Side chain changes in a nanobody modelled against a Pvc16 domain

The starting design is a 121-residue nanobody that sits across a helical surface and the neighbouring loops of its target, the Pvc16 N-terminal domain-containing protein from a Cytophagales bacterium. All structures here are computed, and the outcomes reflect predictions rather than measured affinities.

Target sequence: MIYNALQAVVSQLNDFLKVNFQQTEDKAILGTILDEEGSVPEGNRNKVIMTVVNMDQETAAQWARTFVREERGGKKYELNNPLNFNVDILVSTLFTDYDESLKFLSEAIYFFQAKSVFTKEDTPKLPDNIQQLSFETIKLTYGEAHSLWTALGAKYMPSVLFKMRMLSFQNSERQEVYEVLYPVVVATPDHNMN

Starting nanobody: QVQLVESGGGLVQAGGSLRLSCAASGFTFSDYNSWWYRQAPGKEREWVAAILSIIDKTWYADSVKGRFTISRDNAKNTVYLQMNSLKPEDTAVYYCNVRGLSSSGIVEDYWGQGTQVTVSA

Numbering runs sequentially along each chain rather than following an antibody scheme. The binder's Trp35, Trp47, Leu52 and Trp59 gather around the target's Val19. Binder Asn33 hydrogen-bonds to target Asp15, and binder Arg99 forms salt bridges with target Asp15 and Asp26. In CDR3, Leu101 lies against the target's Gln7, Ala8 and Lys125. Each candidate is built from, and compared with, the best design so far, called the incumbent. Changes always refer to binder residues.

The first candidate, Ser104→Met in CDR3, ranks level with the incumbent. Serine only grazes the target's Asn4, and the longer methionine does no more. Binder Leu101 gains contact with target Ser11, without a clear predicted benefit, so the starting design stays.

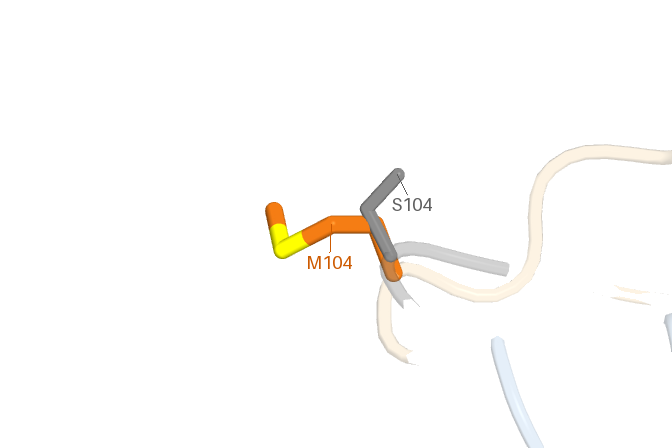
Ser104→Met, with the old side chain gray and the new one orange; target residues are blue in close-ups, but none is near enough to draw here. The close-ups each come from a single predicted structure, whose polar contacts are dashed; the text follows the consensus of the predictions, so the two can differ.

With Trp59→Leu + Val107→Ala, predicted binding is far weaker. Trp59 in CDR2 rests against the target's Val19, while Val107 in CDR3 just brushes target Gln7. The candidate cannot be placed reliably on the target. Losing the broad tryptophan ring is a plausible cause, but the two changes are not separated, and both are dropped.

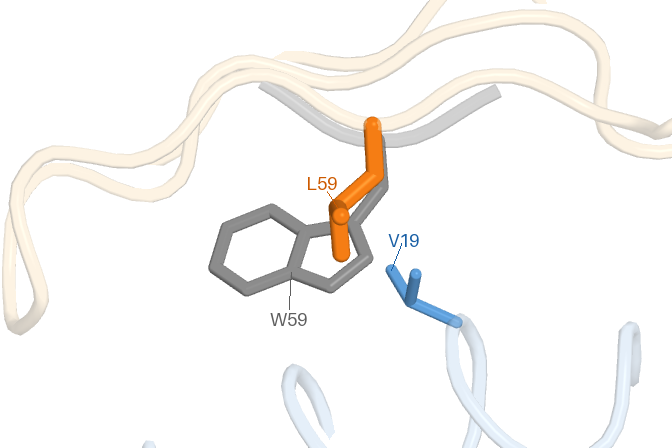
Trp59→Leu beside target Val19.

Trp35→Arg scores far below the incumbent. This CDR1 tryptophan covers the target's Asp15, Lys18 and Val19, and with arginine the model finds no dependable binding position. Arginine might pair with Asp15, but it would also bring positive charge near Lys18 and remove a flat, nonpolar surface from Val19. Tryptophan stays.

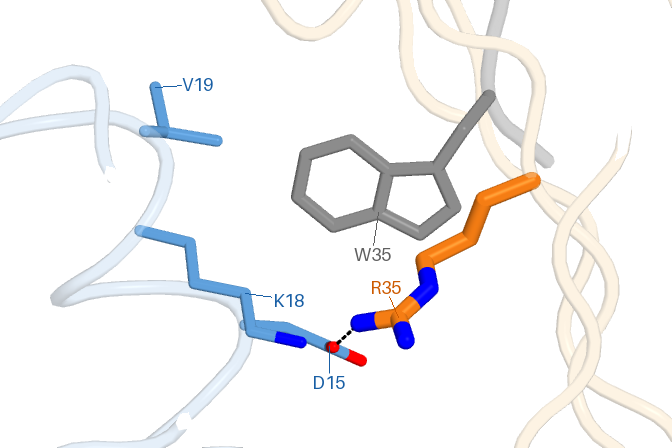
Trp35→Arg with target Asp15, Lys18 and Val19.

Asn33→Asp + Arg99→Phe comes out far behind in the prediction and is discarded. The placement becomes uncertain, so only the old contacts offer clues. Both residues engage the target's Asp15, Asn33 from CDR1 and Arg99 from CDR3. The pair of changes puts a negative charge beside that aspartate and removes the positive charge that bridged to it and to target Asp26.

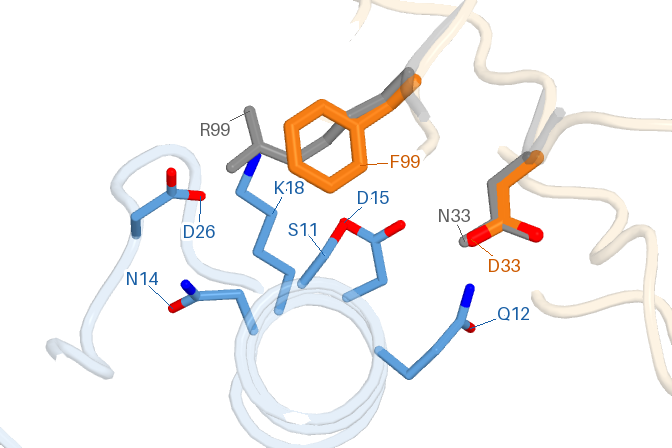
Asn33→Asp + Arg99→Phe laid onto the incumbent's pose, with target residues including Asp15, Lys18 and Asp26.

On its own, Asn33→Asp also ranks far worse, again without a trustworthy placement. Aspartate is about the size of asparagine, but it cannot donate the hydrogen bond to target Asp15 and probably repels it. This change is enough for a large predicted loss, which leaves the separate effect of Arg99→Phe unknown. Asparagine is retained.

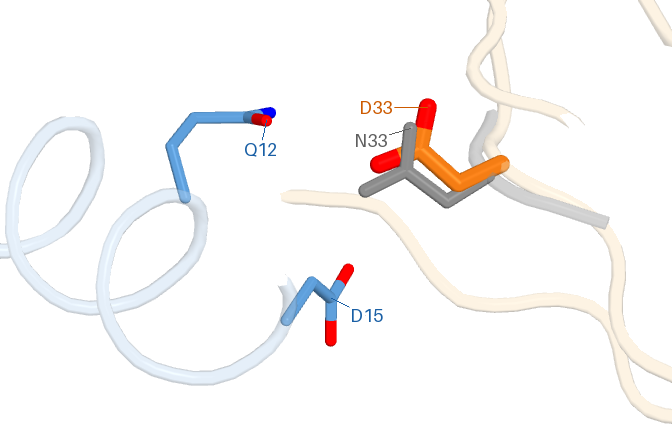
Asn33→Asp laid onto the incumbent's pose, near target Gln12 and Asp15.

Ser104→Ala leaves the prediction essentially unchanged. Alanine skims the target's Asn4 just as serine and methionine do. Since small, long, polar and nonpolar side chains fare alike, this position seems to contribute little. The incumbent keeps its serine.

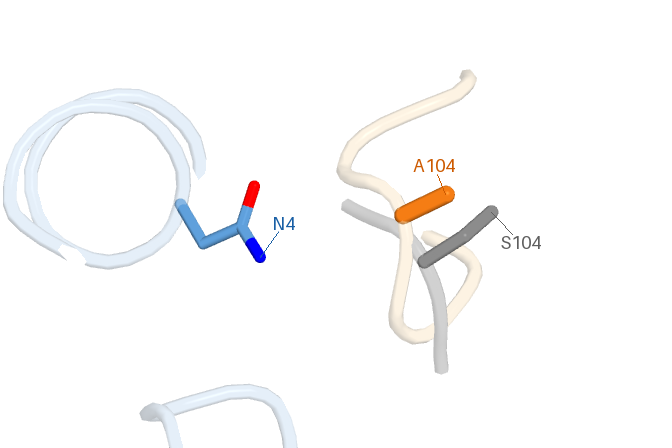
Ser104→Ala near target Asn4.

The predicted effect of Leu52→Tyr is strongly negative. In CDR2, leucine fits against Asp15 and Val19 on the target helix, whereas the tyrosine candidate has no well-defined position. A larger, rigid ring with a hydroxyl at its tip may not fit the same space, and leucine remains.

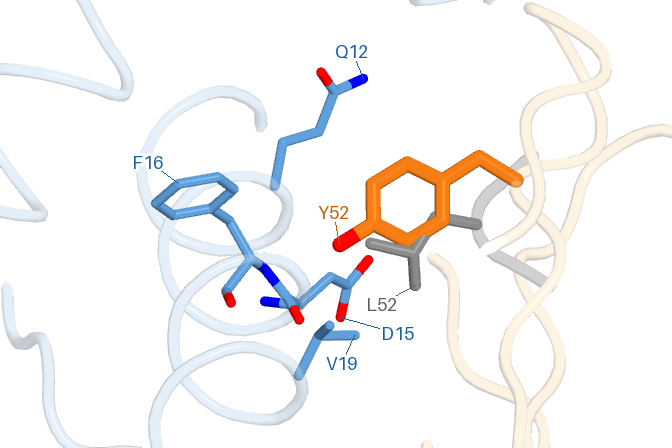
Leu52→Tyr with target Gln12, Asp15, Phe16 and Val19.

Ile54→Asn ranks far worse and is rejected. This CDR2 isoleucine lies against the target's Gln12 and Lys115, and the asparagine version yields no credible complex. Glutamine and lysine have polar tips but hydrocarbon stems, which probably explains why a nonpolar neighbour suits them here.

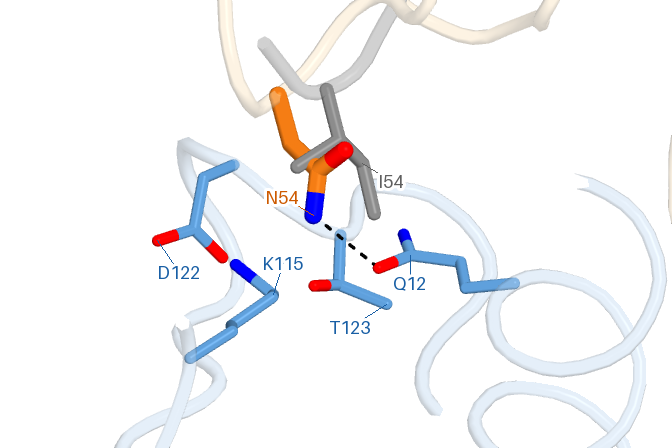
Ile54→Asn with target Gln12, Lys115, Asp122 and Thr123.

For Ala50→Ile, predicted binding is much weaker. The CDR2 alanine makes only slight contact with target Val19, yet enlarging it leaves the nanobody's position unresolved. A light contact need not mean spare room: isoleucine may crowd Val19 or the binder side chains around it. Alanine is kept.

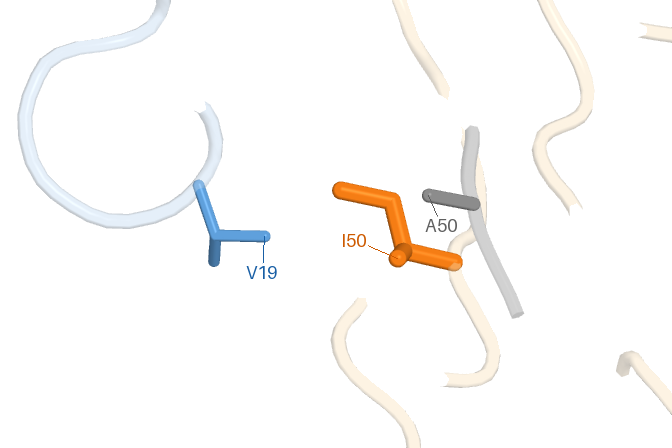
Ala50→Ile beside target Val19.

Ser53→Ile scores above the incumbent and replaces it. Serine at this CDR2 position has no consistent contact, while isoleucine reaches lightly toward the target's Gln12, Asp122 and Pro124. The firmer gains lie elsewhere: binder Asp31 meets target Pro124, binder Tyr32 hydrogen-bonds to target Lys125, and binder Ile54 reaches target Phe111. The branched side chain may help by settling the surrounding loops against the target.

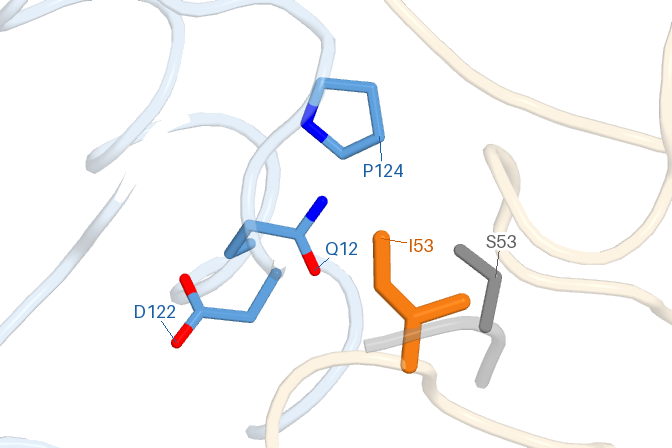
Ser53→Ile with target Gln12, Asp122 and Pro124.

Built on the Ile53 design, Asp31→Glu + Gly105→Ile falls far behind in the prediction, with no reliable arrangement of the complex. Asp31 in CDR1 rests on target Pro124, and Gly105 in CDR3 passes close to target Tyr3, Asn4 and Gln7. Isoleucine could crowd that helix or restrict the loop's backbone, and the longer glutamate could disturb the proline contact. Their effects cannot be told apart, and neither is kept.

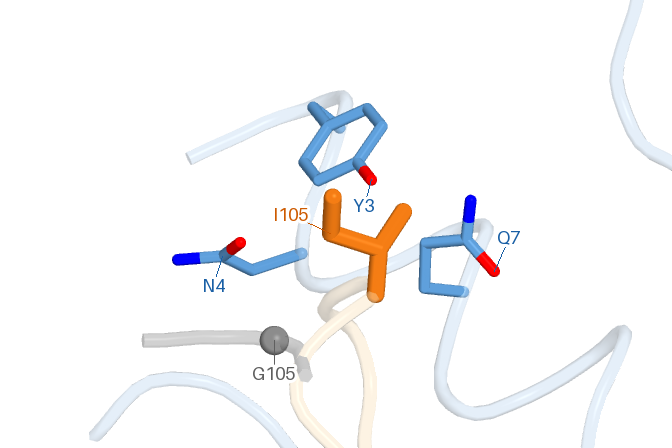
Gly105→Ile laid onto the incumbent's pose, beside target Tyr3, Asn4 and Gln7.

Leu52→Thr scores far below the incumbent, whose leucine now touches the target's Phe16 as well as Asp15 and Val19. The model cannot settle on a position for this candidate. Threonine is shorter and more polar, and tyrosine, which also scored far lower, is bulkier, so the site appears to want a nonpolar side chain of about leucine's size. Leucine stays.

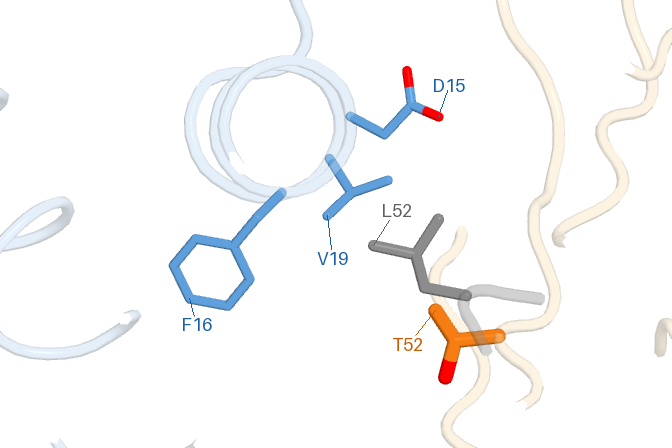
Leu52→Thr laid onto the incumbent's pose, with target Asp15, Phe16 and Val19.

Leu101→Ile + Ser103→Gln, both in CDR3, comes out ahead in the prediction. Ile101 keeps leucine's contacts with the target's Gln7, Ala8 and Ser11 but loses those with Lys125, including a backbone hydrogen bond. Where Ser103 only grazed target Asn4, Gln103 hydrogen-bonds to it through its own backbone. It also lies along target Lys125 and hydrogen-bonds to Asp128 and the backbone of Leu126. Elsewhere, binder Ile55 gains contact with target Phe111. Glutamine's reach and amide group seem well suited to this polar loop, but the credit belongs to the pair, and both changes enter the new incumbent.

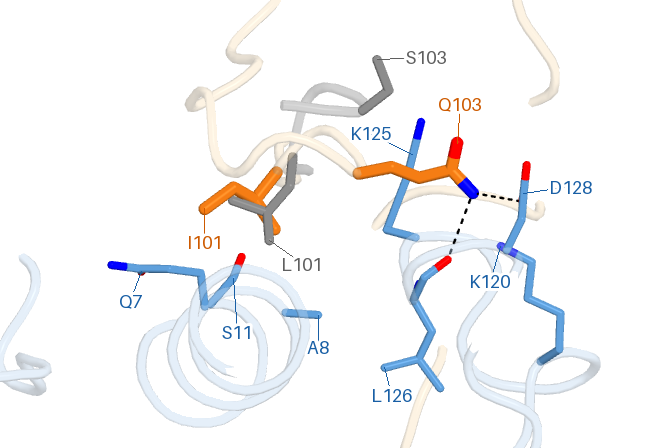
Leu101→Ile + Ser103→Gln with target residues including Gln7, Ser11, Lys125, Leu126 and Asp128.

Asn33→Tyr has a large negative predicted effect and is set aside. In the incumbent, asparagine hydrogen-bonds to both Gln12 and Asp15 of the target, while with tyrosine the placement is in doubt. Tyrosine can donate a hydrogen bond, but its hydroxyl sits much farther out and its ring probably needs more room. Together with the aspartate result, this suggests that both size and hydrogen bonding matter.

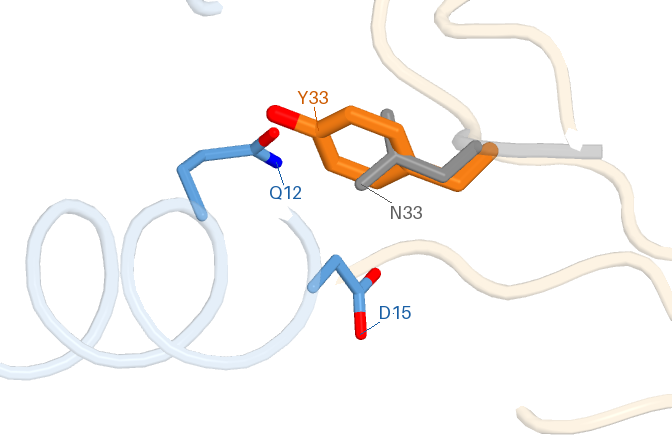
Asn33→Tyr laid onto the incumbent's pose, near target Gln12 and Asp15.

With Ile55→Asn, predicted binding weakens sharply and no convincing complex emerges. This CDR2 isoleucine sits against the target's Phe16 and Phe111. Those rings offer an amide little to replace the hydrogen bonds it would make with water, a likely reason for the loss. The change is not adopted.

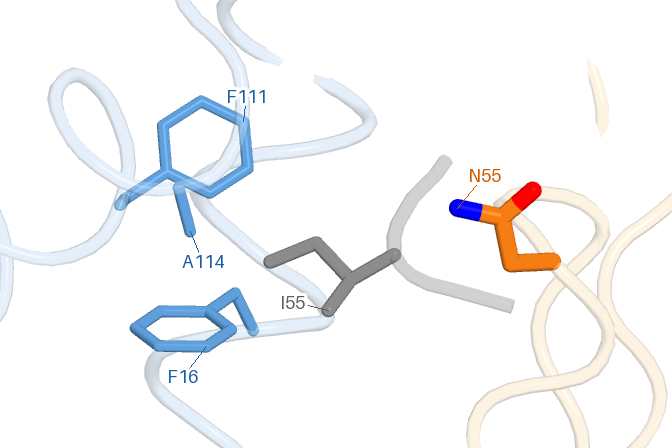
Ile55→Asn laid onto the incumbent's pose, with target Phe16, Phe111 and Ala114.

Asn33→Ser + Gly100→Pro ranks far worse, and the nanobody shifts on the target. Ser33 keeps the hydrogen bond to target Asp15 but loses the one to Gln12. In CDR3, Pro100 lacks glycine's slight contact with target Ser11. Binder Trp47 loses its hydrogen bond to the backbone of target Gln23, while binder Ile54 and Ile55 part from target Phe118 and Phe111, respectively. Either the shorter serine or the stiffer proline could drive the shift, and both are dropped.

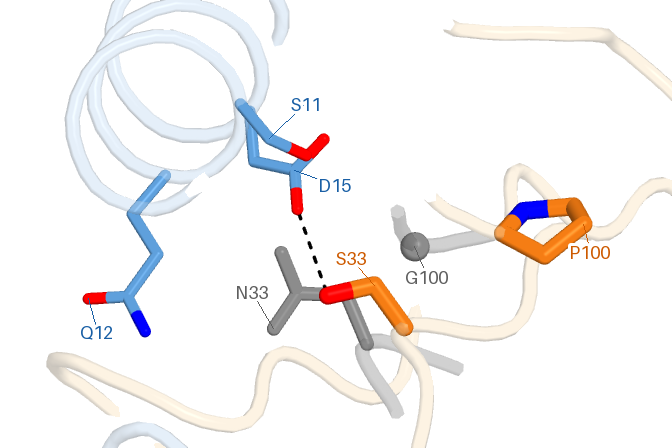
Asn33→Ser + Gly100→Pro with target Ser11, Gln12 and Asp15.

For Ile55→Phe, predicted binding is stronger, and the candidate becomes the incumbent. Phenylalanine keeps the contacts with the target's Phe16 and Phe111 and extends to Ala114 and Lys115. Binder Ile53 now rests on target Pro124, and the backbones of binder Tyr60 and Asp62 hydrogen-bond to target Gln22, although binder Ile54 loses target Phe118. Set beside the asparagine result, this suggests a hydrophobic patch with room for a full ring.

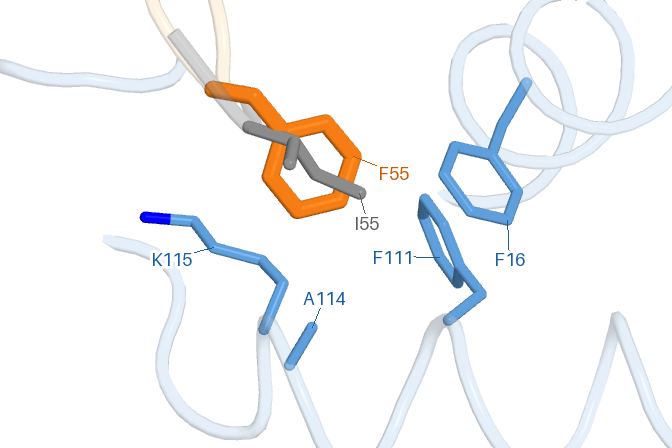
Ile55→Phe with target Phe16, Phe111, Ala114 and Lys115.

Phe55→Ile + Gln103→Arg scores below the incumbent. Ile55 retains only the contact with target Phe16. Arg103 forms a salt bridge with target Asp128, hydrogen-bonds to the backbones of Pro124 and Leu126, and lies along Lys125 through Pro127. Binder Leu52 and Ile54 also regain target Val19 and Phe118, respectively. These additions do not rescue the candidate. Undoing the favourable phenylalanine could explain the decline, so arginine's own effect remains open. Neither change is kept.

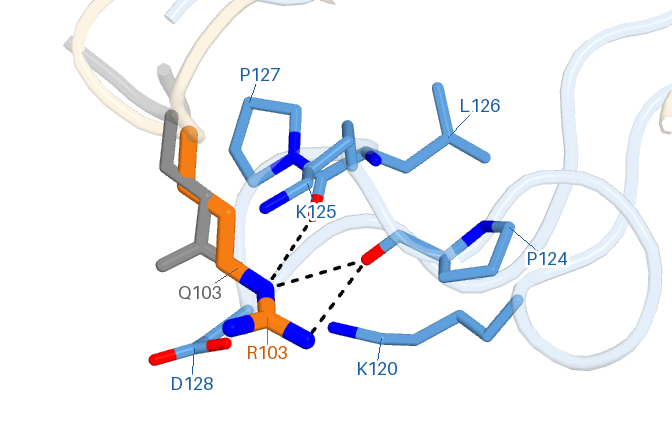
Gln103→Arg with target residues including Pro124, Lys125, Leu126, Pro127 and Asp128.

The best design overall carries Ser53→Ile + Ile55→Phe + Leu101→Ile + Ser103→Gln. It ranks far better than the starting design, and its interface is predicted with confidence.

Final nanobody: QVQLVESGGGLVQAGGSLRLSCAASGFTFSDYNSWWYRQAPGKEREWVAAILIIFDKTWYADSVKGRFTISRDNAKNTVYLQMNSLKPEDTAVYYCNVRGISQSGIVEDYWGQGTQVTVSA

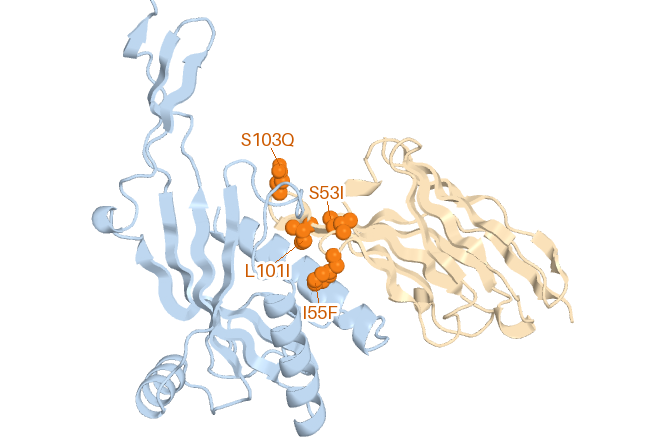
The final complex, with the target pale blue, the binder pale orange and the side chains that differ from the start as orange spheres.

Against this target, the predictions favor a closely fitted nonpolar surface over the helix bearing Asp15, Phe16 and Val19. The binder supplies it with Trp35, Trp47 and Trp59, a medium-sized Leu52 and a small Ala50. Next to these, they favor isoleucine at binder positions 53 and 54 and an aromatic ring at 55, covering the target's Pro124, Phe111 and Lys115.

Among polar contacts, the predictions favor a compact, neutral amide at binder position 33, facing target Gln12 and Asp15. The best design also pairs binder Arg99 with target Asp26 and binder Glu108 with target Lys125, and uses Gln103, introduced together with Ile101, to hydrogen-bond to the loop ending at target Asp128. None of these contributions is tested alone, and binder position 104 appears tolerant. The changes to avoid, by these predictions, are a negative charge at binder position 33, arginine at 35, extra bulk at 33, 50 or 52, and short polar side chains at 52, 54 or 55.